The target is a bacterial anti-sigma factor antagonist.

Target sequence: MLNGDSIMEEKQINFTEKDINEVTVMCIKDERLDSRISHLYKQEFVKMKDAGIHDVVVDLSDVDFIDSSGLGSLLLGRRLFTADEGDLRIVGAHEKVSKMFEIAKLDRVFEFFDDLDSAVESFNEADV

Starting nanobody, numbered sequentially along the chain: EVQLVESGGGLVQAGGSLRLSCVASGISLSNLPLAWYRQPPGNERDWVATIIEDFTVYADSVKGRFTVSRDNAKNTLYLQMNSLEPEDTATYYCWDAQNEIWGQGTLVTVSS

This is the structural model for those sequences.
């Protein structure tokens, strides 16, 4: 159902999900993580938390653009998972997207990795 | 054309409070990651605070004393500064991180 000519239905987002060594990897396939779809990603993170998932890697390799709404969805996800002693960690943010995190000072909030294996293994570090 | 205009700076005694405003024209602030920076005399520009939707993050030096907020209906970003100290003396800038656009700055002087 559409709410007008210029408003698209926001029930559809494009991502893949897999488990690697008890870490959930979400590969976002939407080229733009912005206000049109960020609400739907927020809902997905809530579903993950409700399912007991708390060690999450988000792969941004296919994302070419992110705005405040997109950043907000990732911040919500991280807050949900850190509440369960987990985290939301980032892999694959290319130059433009990575720069947005740095400029917004979110490089001190999220952990970033160059490759998926490093990100997944980061959750295997034992607490002391 | 896009413009950010800060206002509300001035002279205030230590321990006092001041509220800065940054009004945008030519662009909506509602979907932008926004920040406040400050430049003390003779120093480089330092990050103060960022606001992204409802999420806020602050530099350690201002945490607990400064509050960033936004009024989307007025297209305005605010910085509430409490318990001001002489070290807070600086020109304060608002910044649109998405488009990398700076405001012109507003001077805050905190006298001891």
């Amino acid at each position: 159902m559409l709410n007008g000519d210029s408003i698209m239905e926001e029930k559809q987002i494009n991502f893949t999900e897999k488990d690697i060594n008890e870490v959930t990897v979400m590969c976002i396939k939407d080229e733009r993580l912005d206000s049109r779809i960020s609400h739907l990603y927020k809902q997905e993170f809530v579903k993950m938390k409700d399912a007991g998932i708390h060690d999450v890697v988000v792969d941004l390799s296919d994302v070419d653009f992110i705005d405040s709404s997109g950043l907000g969805s990732l911040l919500l996800g991280r807050r949900l998972f850190t509440a369960d002693e987990g985290d939301l960690r980032i892999v694959g943010a290319h130059e433009k997207v990575s720069k947005m995190f740095e400029i917004a000072k979110l490089d001190r909030v999220f952990e970033f990795f160059d490759d998926l294996d490093s990100a997944v293994e980061s959750f295997n570090e034992a607490d002391v | 054309e896009v413009q950010l205009v800060e206002s509300g700076g001035g002279l205030v005694q230590a321990g006092g409070s001041l509220r800065l405003s940054c009004v945008a024209s030519g662009i909506s602030l509602s979907n932008l990651p926004l920040a406040w920076y400050r430049q003390p005399p003779g120093n480089e520009r330092d990050w103060v605070a960022t606001i992204i939707e409802d999420f806020t993050v602050y530099a350690d030096s201002v945490k607990g004393r400064f509050t960033v907020s936004r009024d989307n209906a007025k297209n305005t970003l605010y910085l509430q500064m409490n318990s001001l100290e002489p070290e807070d003396t600086a020109t304060y800038y608002c910044w649109d991180a998405q488009n990398e656009i700076w405001g012109q700055g507003t001077l805050v002087t905190v006298s001891s």

All structures and binding effects here are computed, and none is measured.

## Proline 33 to tyrosine

Where should the P33Y mutant rank against its parent, the starting nanobody, in predicted binding? Below it. The CDR1 proline rests against target S68, whereas tyrosine reaches target I103 and A104 and hydrogen-bonds to the I103 backbone. Binder N31, T50 and E53 each lose a hydrogen bond, which suggests that the large ring unsettles its neighbours.

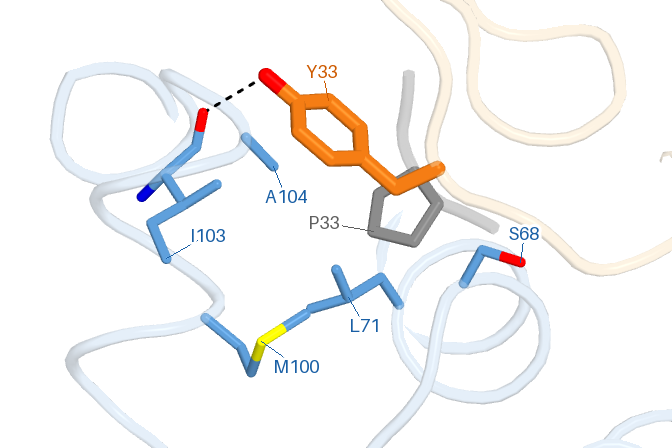
P33Y near target S68, I103 and A104, with the old side chain gray, the new one orange and target residues blue. The close-ups each come from a single predicted structure, whose polar contacts are dashed; a bond that most other predictions lack is treated as absent in the text.

## Glutamine 98 to glycine

How does predicted binding shift, if at all, with Q98G? It shifts downward. This CDR3 glutamine lies against target F65, D67 and M100 and hydrogen-bonds to the backbone of I66. Glycine has no side chain to offer and keeps no lasting contact.

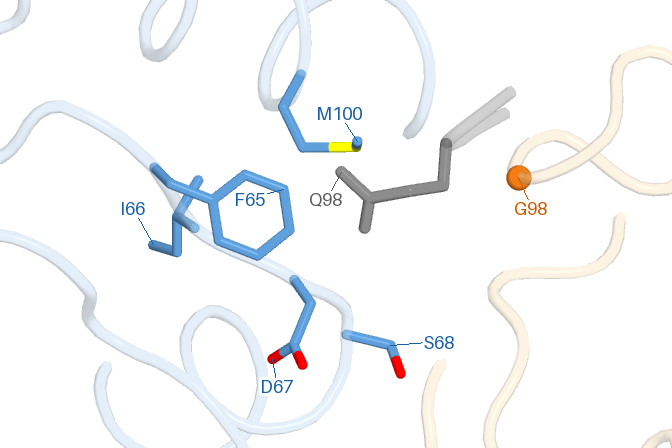
Q98G beside target F65, I66, D67 and M100.

## Leucine 32 to threonine

Is L32T expected to hurt or help binding? Neither, to any clear degree. In CDR1, L32 hydrogen-bonds through its backbone to target S68, which threonine only grazes. Binder N31 and E53 also lose hydrogen bonds, so the contacts do not explain the tolerance.

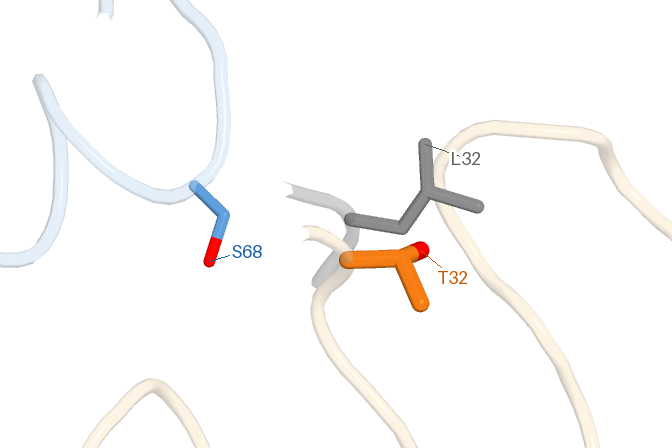
L32T beside target S68.

## Isoleucine 52 to serine

Does I52S retain less predicted affinity than the parent? Yes, far less. This CDR2 isoleucine nestles against target S68, L71, L75 and L106, a largely hydrophobic helical surface. The mutant has no reliable modelled pose, probably because small, polar serine cannot cover those leucines.

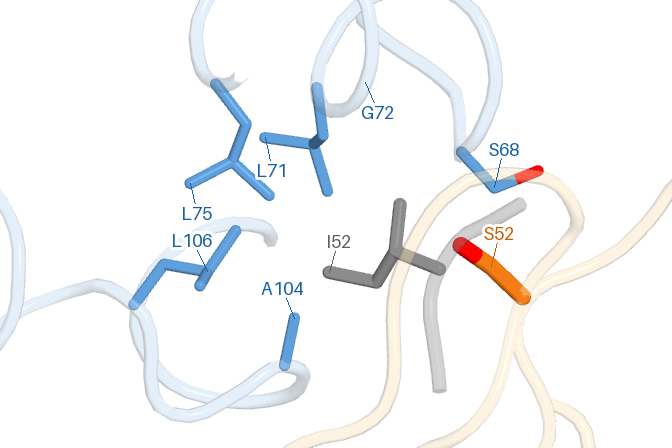
I52S among target S68, L71, L75 and L106.

## Isoleucine 52 to leucine

Is I52L predicted to be a poorer binder than the parent? Yes, much poorer, and again no dependable pose emerges. Leucine matches isoleucine in size and greasiness but branches one carbon farther out. The target's leucine patch therefore seems to demand a particular shape.

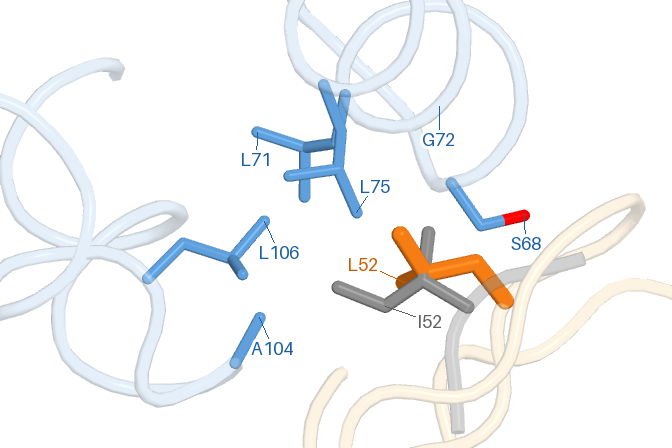
I52L among target S68, L71, L75 and L106.

## Valine 57 to tryptophan

Is V57W likely to reinforce the modelled interaction? Yes, it is. Valine at this CDR2 position makes no steady contact, while tryptophan spreads over target L75, K105, L106 and V109 and hydrogen-bonds to the backbones of A104 and K105. Binder Y37 gains a hydrogen bond to the target I103 backbone, though binder N31 and E53 let go of target S69. Covering unused hydrophobic surface plausibly accounts for the gain, and V57W joins the parent.

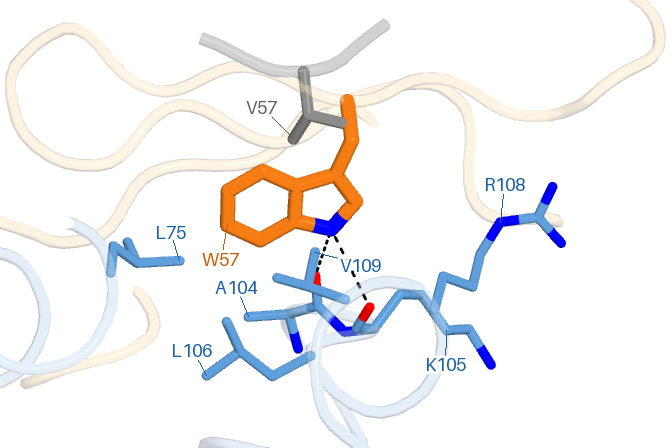
V57W with target L75, A104, K105, L106 and V109.

## Alanine 97 to leucine

How should A97L rank against this new parent in predicted binding? Above it. The CDR3 alanine only brushes target M100, but leucine is long enough to lie against target I103 and A104. That nonpolar contact apparently outweighs the lost packing of binder P33 on target L71 and binder Q98 on target F65. A97L is carried forward alongside V57W.

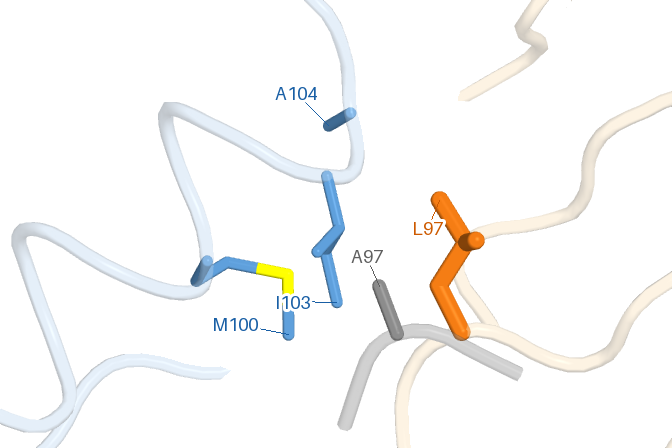
A97L beside target M100, I103 and A104.

## Asparagine 31 to glycine

Which way, if any, does N31G move predicted binding? Downward. Both residues make only slight contact with target S68, so the contacts offer no explanation. Glycine might make CDR1 more flexible, but that is conjecture.

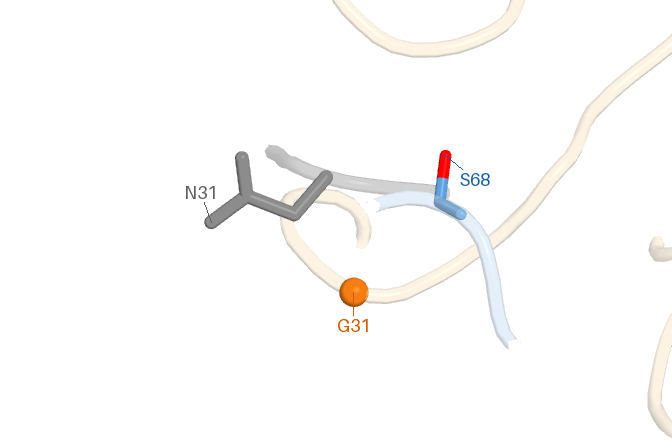
N31G beside target S68.

## Isoleucine 52 to glutamate

Should we expect I52E to hurt binding or help it? To hurt it severely. Isoleucine sits against target S68, L71 and L75, while the mutant cannot be placed with confidence. Beyond the change in shape, burying a charge against leucines would probably be costly.

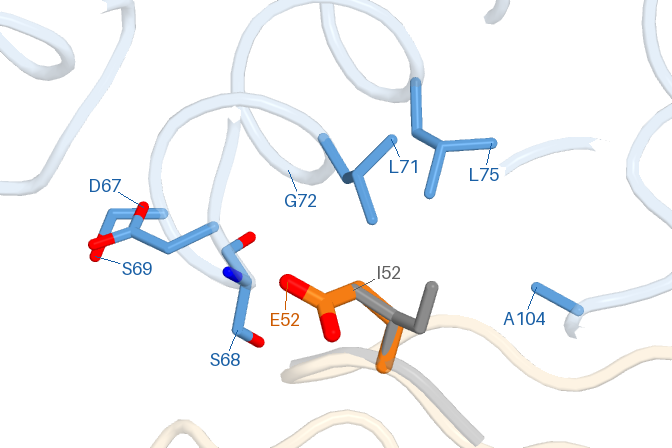
I52E laid onto the parent's pose, near target S68, L71 and L75.

## Phenylalanine 55 to methionine

Does F55M hold less predicted affinity than the parent? Yes, it holds less. The CDR2 phenylalanine now spans target L75, L76 and R79, and methionine keeps L75 and R79 but misses L76. A thin, flexible chain seems to cover this helix less well than a flat ring.

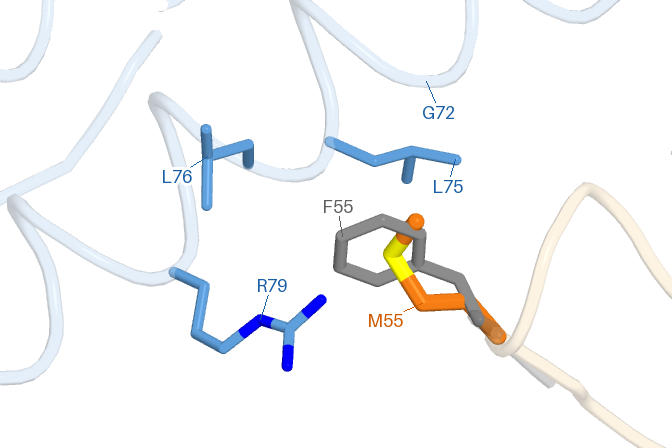
F55M against target L75, L76 and R79.

## Proline 33 to isoleucine

Is P33I a poorer binder than the parent in the predictions? No, it is a better one. Proline touches target S68 and M100, and isoleucine only S68. Binder Q98 gains a hydrogen bond to target S68, while binder Y37 loses its bond to the target I103 backbone. These exchanges do not clearly explain the gain, though a nonpolar side chain smaller than tyrosine may suit the space. P33I becomes part of the parent.

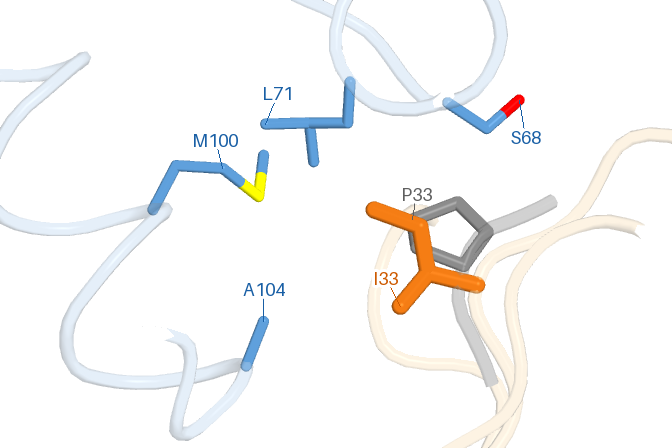
P33I near target S68, L71 and M100.

## Isoleucine 52 to glutamine

Is the modelled interaction likely to be strengthened by I52Q? No, it is badly undermined. Isoleucine's packing against target S68, L71 and L75 gives way to glancing contact with S68, G72 and L75. Binder I33 gains contacts, but binder N31 and T50 lose hydrogen bonds. Even without a charge, a polar side chain appears ill suited here.

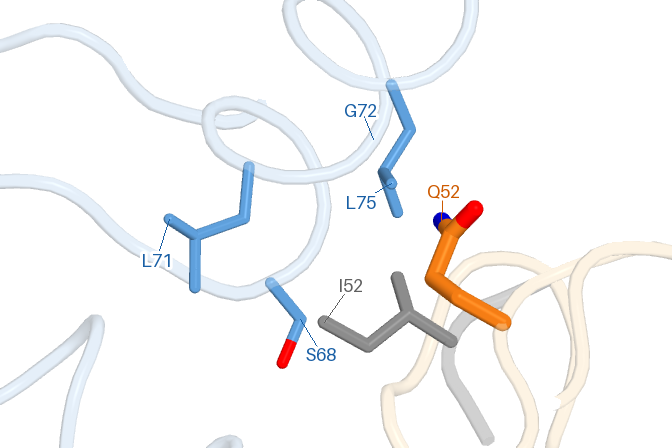
I52Q near target S68, L71, G72 and L75.

## Phenylalanine 55 to alanine

Where does F55A stand against the parent in predicted binding? Below it. Alanine still meets target L75 but cannot reach L76 or R79, and binder Q98 loses its hydrogen bond to target S68. As with methionine, reduced coverage of the helix is a likely cause.

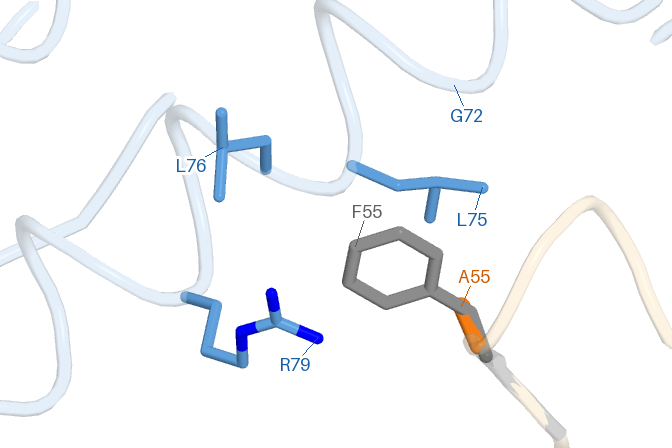
F55A near target L75, L76 and R79.

## Isoleucine 33 to threonine

What does I33T do to predicted binding? It lowers it. Isoleucine presses against target S68, whereas threonine hydrogen-bonds to it through both backbone and side chain. Both residues branch at the first side-chain carbon, so the comparison suggests that nonpolar bulk is worth more here than hydrogen bonds, which must compete with water.

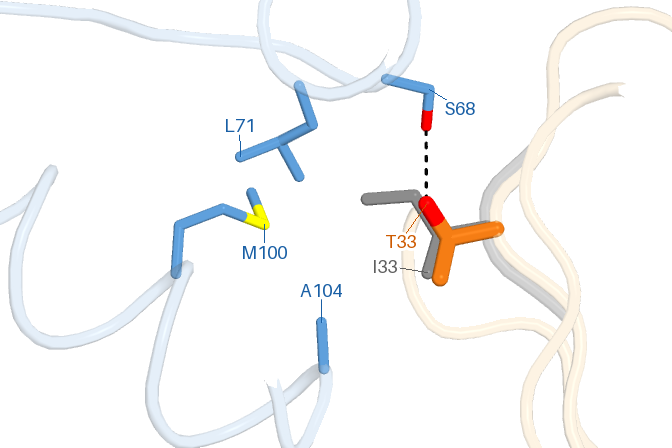
I33T near target S68, L71 and M100.

## Phenylalanine 55 to methionine, with I33

Does F55M hurt or help predicted binding now that the parent carries I33? It hurts. Methionine again keeps target L75 and R79 and loses L76, so the preference for the ring holds in both backgrounds.

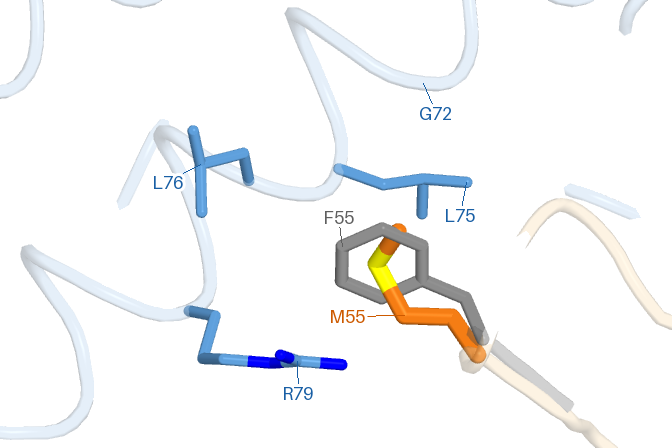
F55M beside target G72, L75, L76 and R79.

## Isoleucine 52 to asparagine

Is I52N expected to keep less affinity than the parent? Yes, much less. No trustworthy pose replaces isoleucine's fit against target S68, L71 and L75. Asparagine is roughly leucine-shaped and also polar, so it probably offers neither the shape nor the chemistry required.

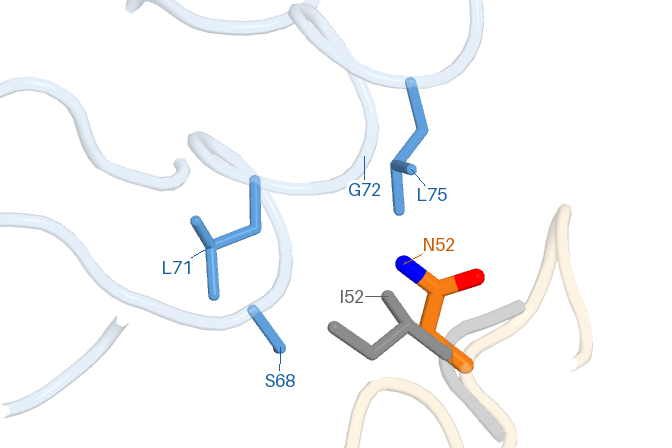
I52N laid onto the parent's pose, near target S68, L71 and L75.

## Alanine 59 to valine

Is A59V predicted to bind more poorly than the parent? No, about equally. At this end of CDR2, alanine and valine both merely skim target R108, so the added bulk seems to find little to do. The parent keeps alanine.

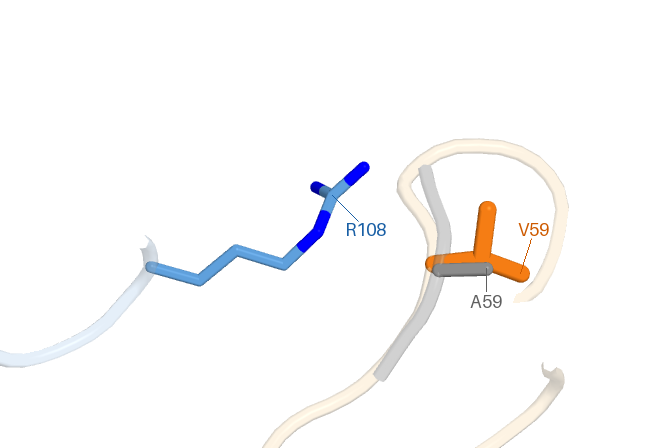
A59V beside target R108.

## Phenylalanine 55 to isoleucine

Is F55I likely to reinforce predicted binding? No, it weakens it greatly. Isoleucine keeps target L75 but gives up L76 and R79, and binder W57 also loses its contact with target L75. Since alanine costs less, lost coverage is probably only part of the reason, and branching near the backbone may disturb CDR2.

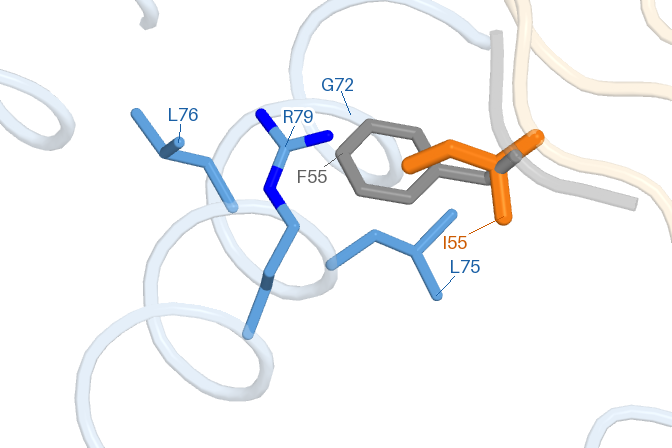
F55I near target L75, L76 and R79.

## What the target asks of a binder

The best design combines V57W, A97L and P33I. It is predicted to bind far better than the starting nanobody, with a confidently modelled interface.

Final sequence: EVQLVESGGGLVQAGGSLRLSCVASGISLSNLILAWYRQPPGNERDWVATIIEDFTWYADSVKGRFTVSRDNAKNTLYLQMNSLEPEDTATYYCWDLQNEIWGQGTLVTVSS

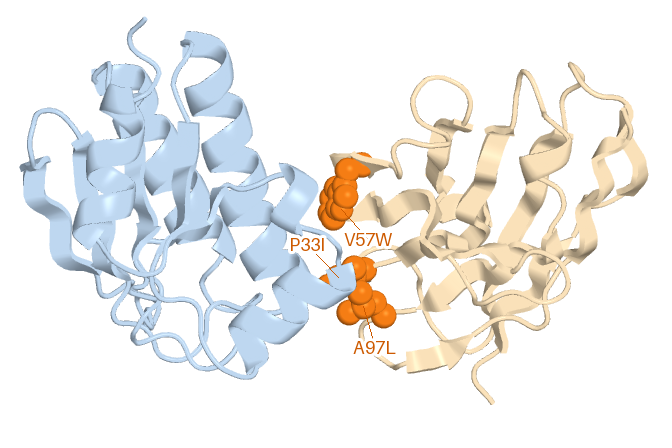
The final complex, with the target pale blue, the binder pale orange and the side chains that differ from the start as orange spheres.

The predictions favor well-fitted hydrophobic side chains on the target's helices, with CDR2 carrying much of the interface. Binder position 52 wants isoleucine against target S68, L71 and L75, position 55 a phenylalanine ring across L75, L76 and R79, and position 57 a tryptophan reaching from L75 to the A104–V109 stretch. Leucine at binder position 97 covers target M100, I103 and A104, while isoleucine is the best residue tried at binder position 33, beside target S68.

Polar contacts surround this core. Binder N31 and Q98 hydrogen-bond to target S68, and glycine is disfavored at both positions. Binder E53, D54 and D60 form salt bridges with target K42, R79 and R108 respectively, although no mutant tests their worth. Binder positions 32 and 59 tolerate the one change tried at each.

The predictions argue most strongly against replacing binder I52, even with leucine, and against isoleucine at 55. They also disfavor methionine or alanine at 55, and tyrosine or threonine at 33, where a new hydrogen bond does not appear to make up for a poorer fit.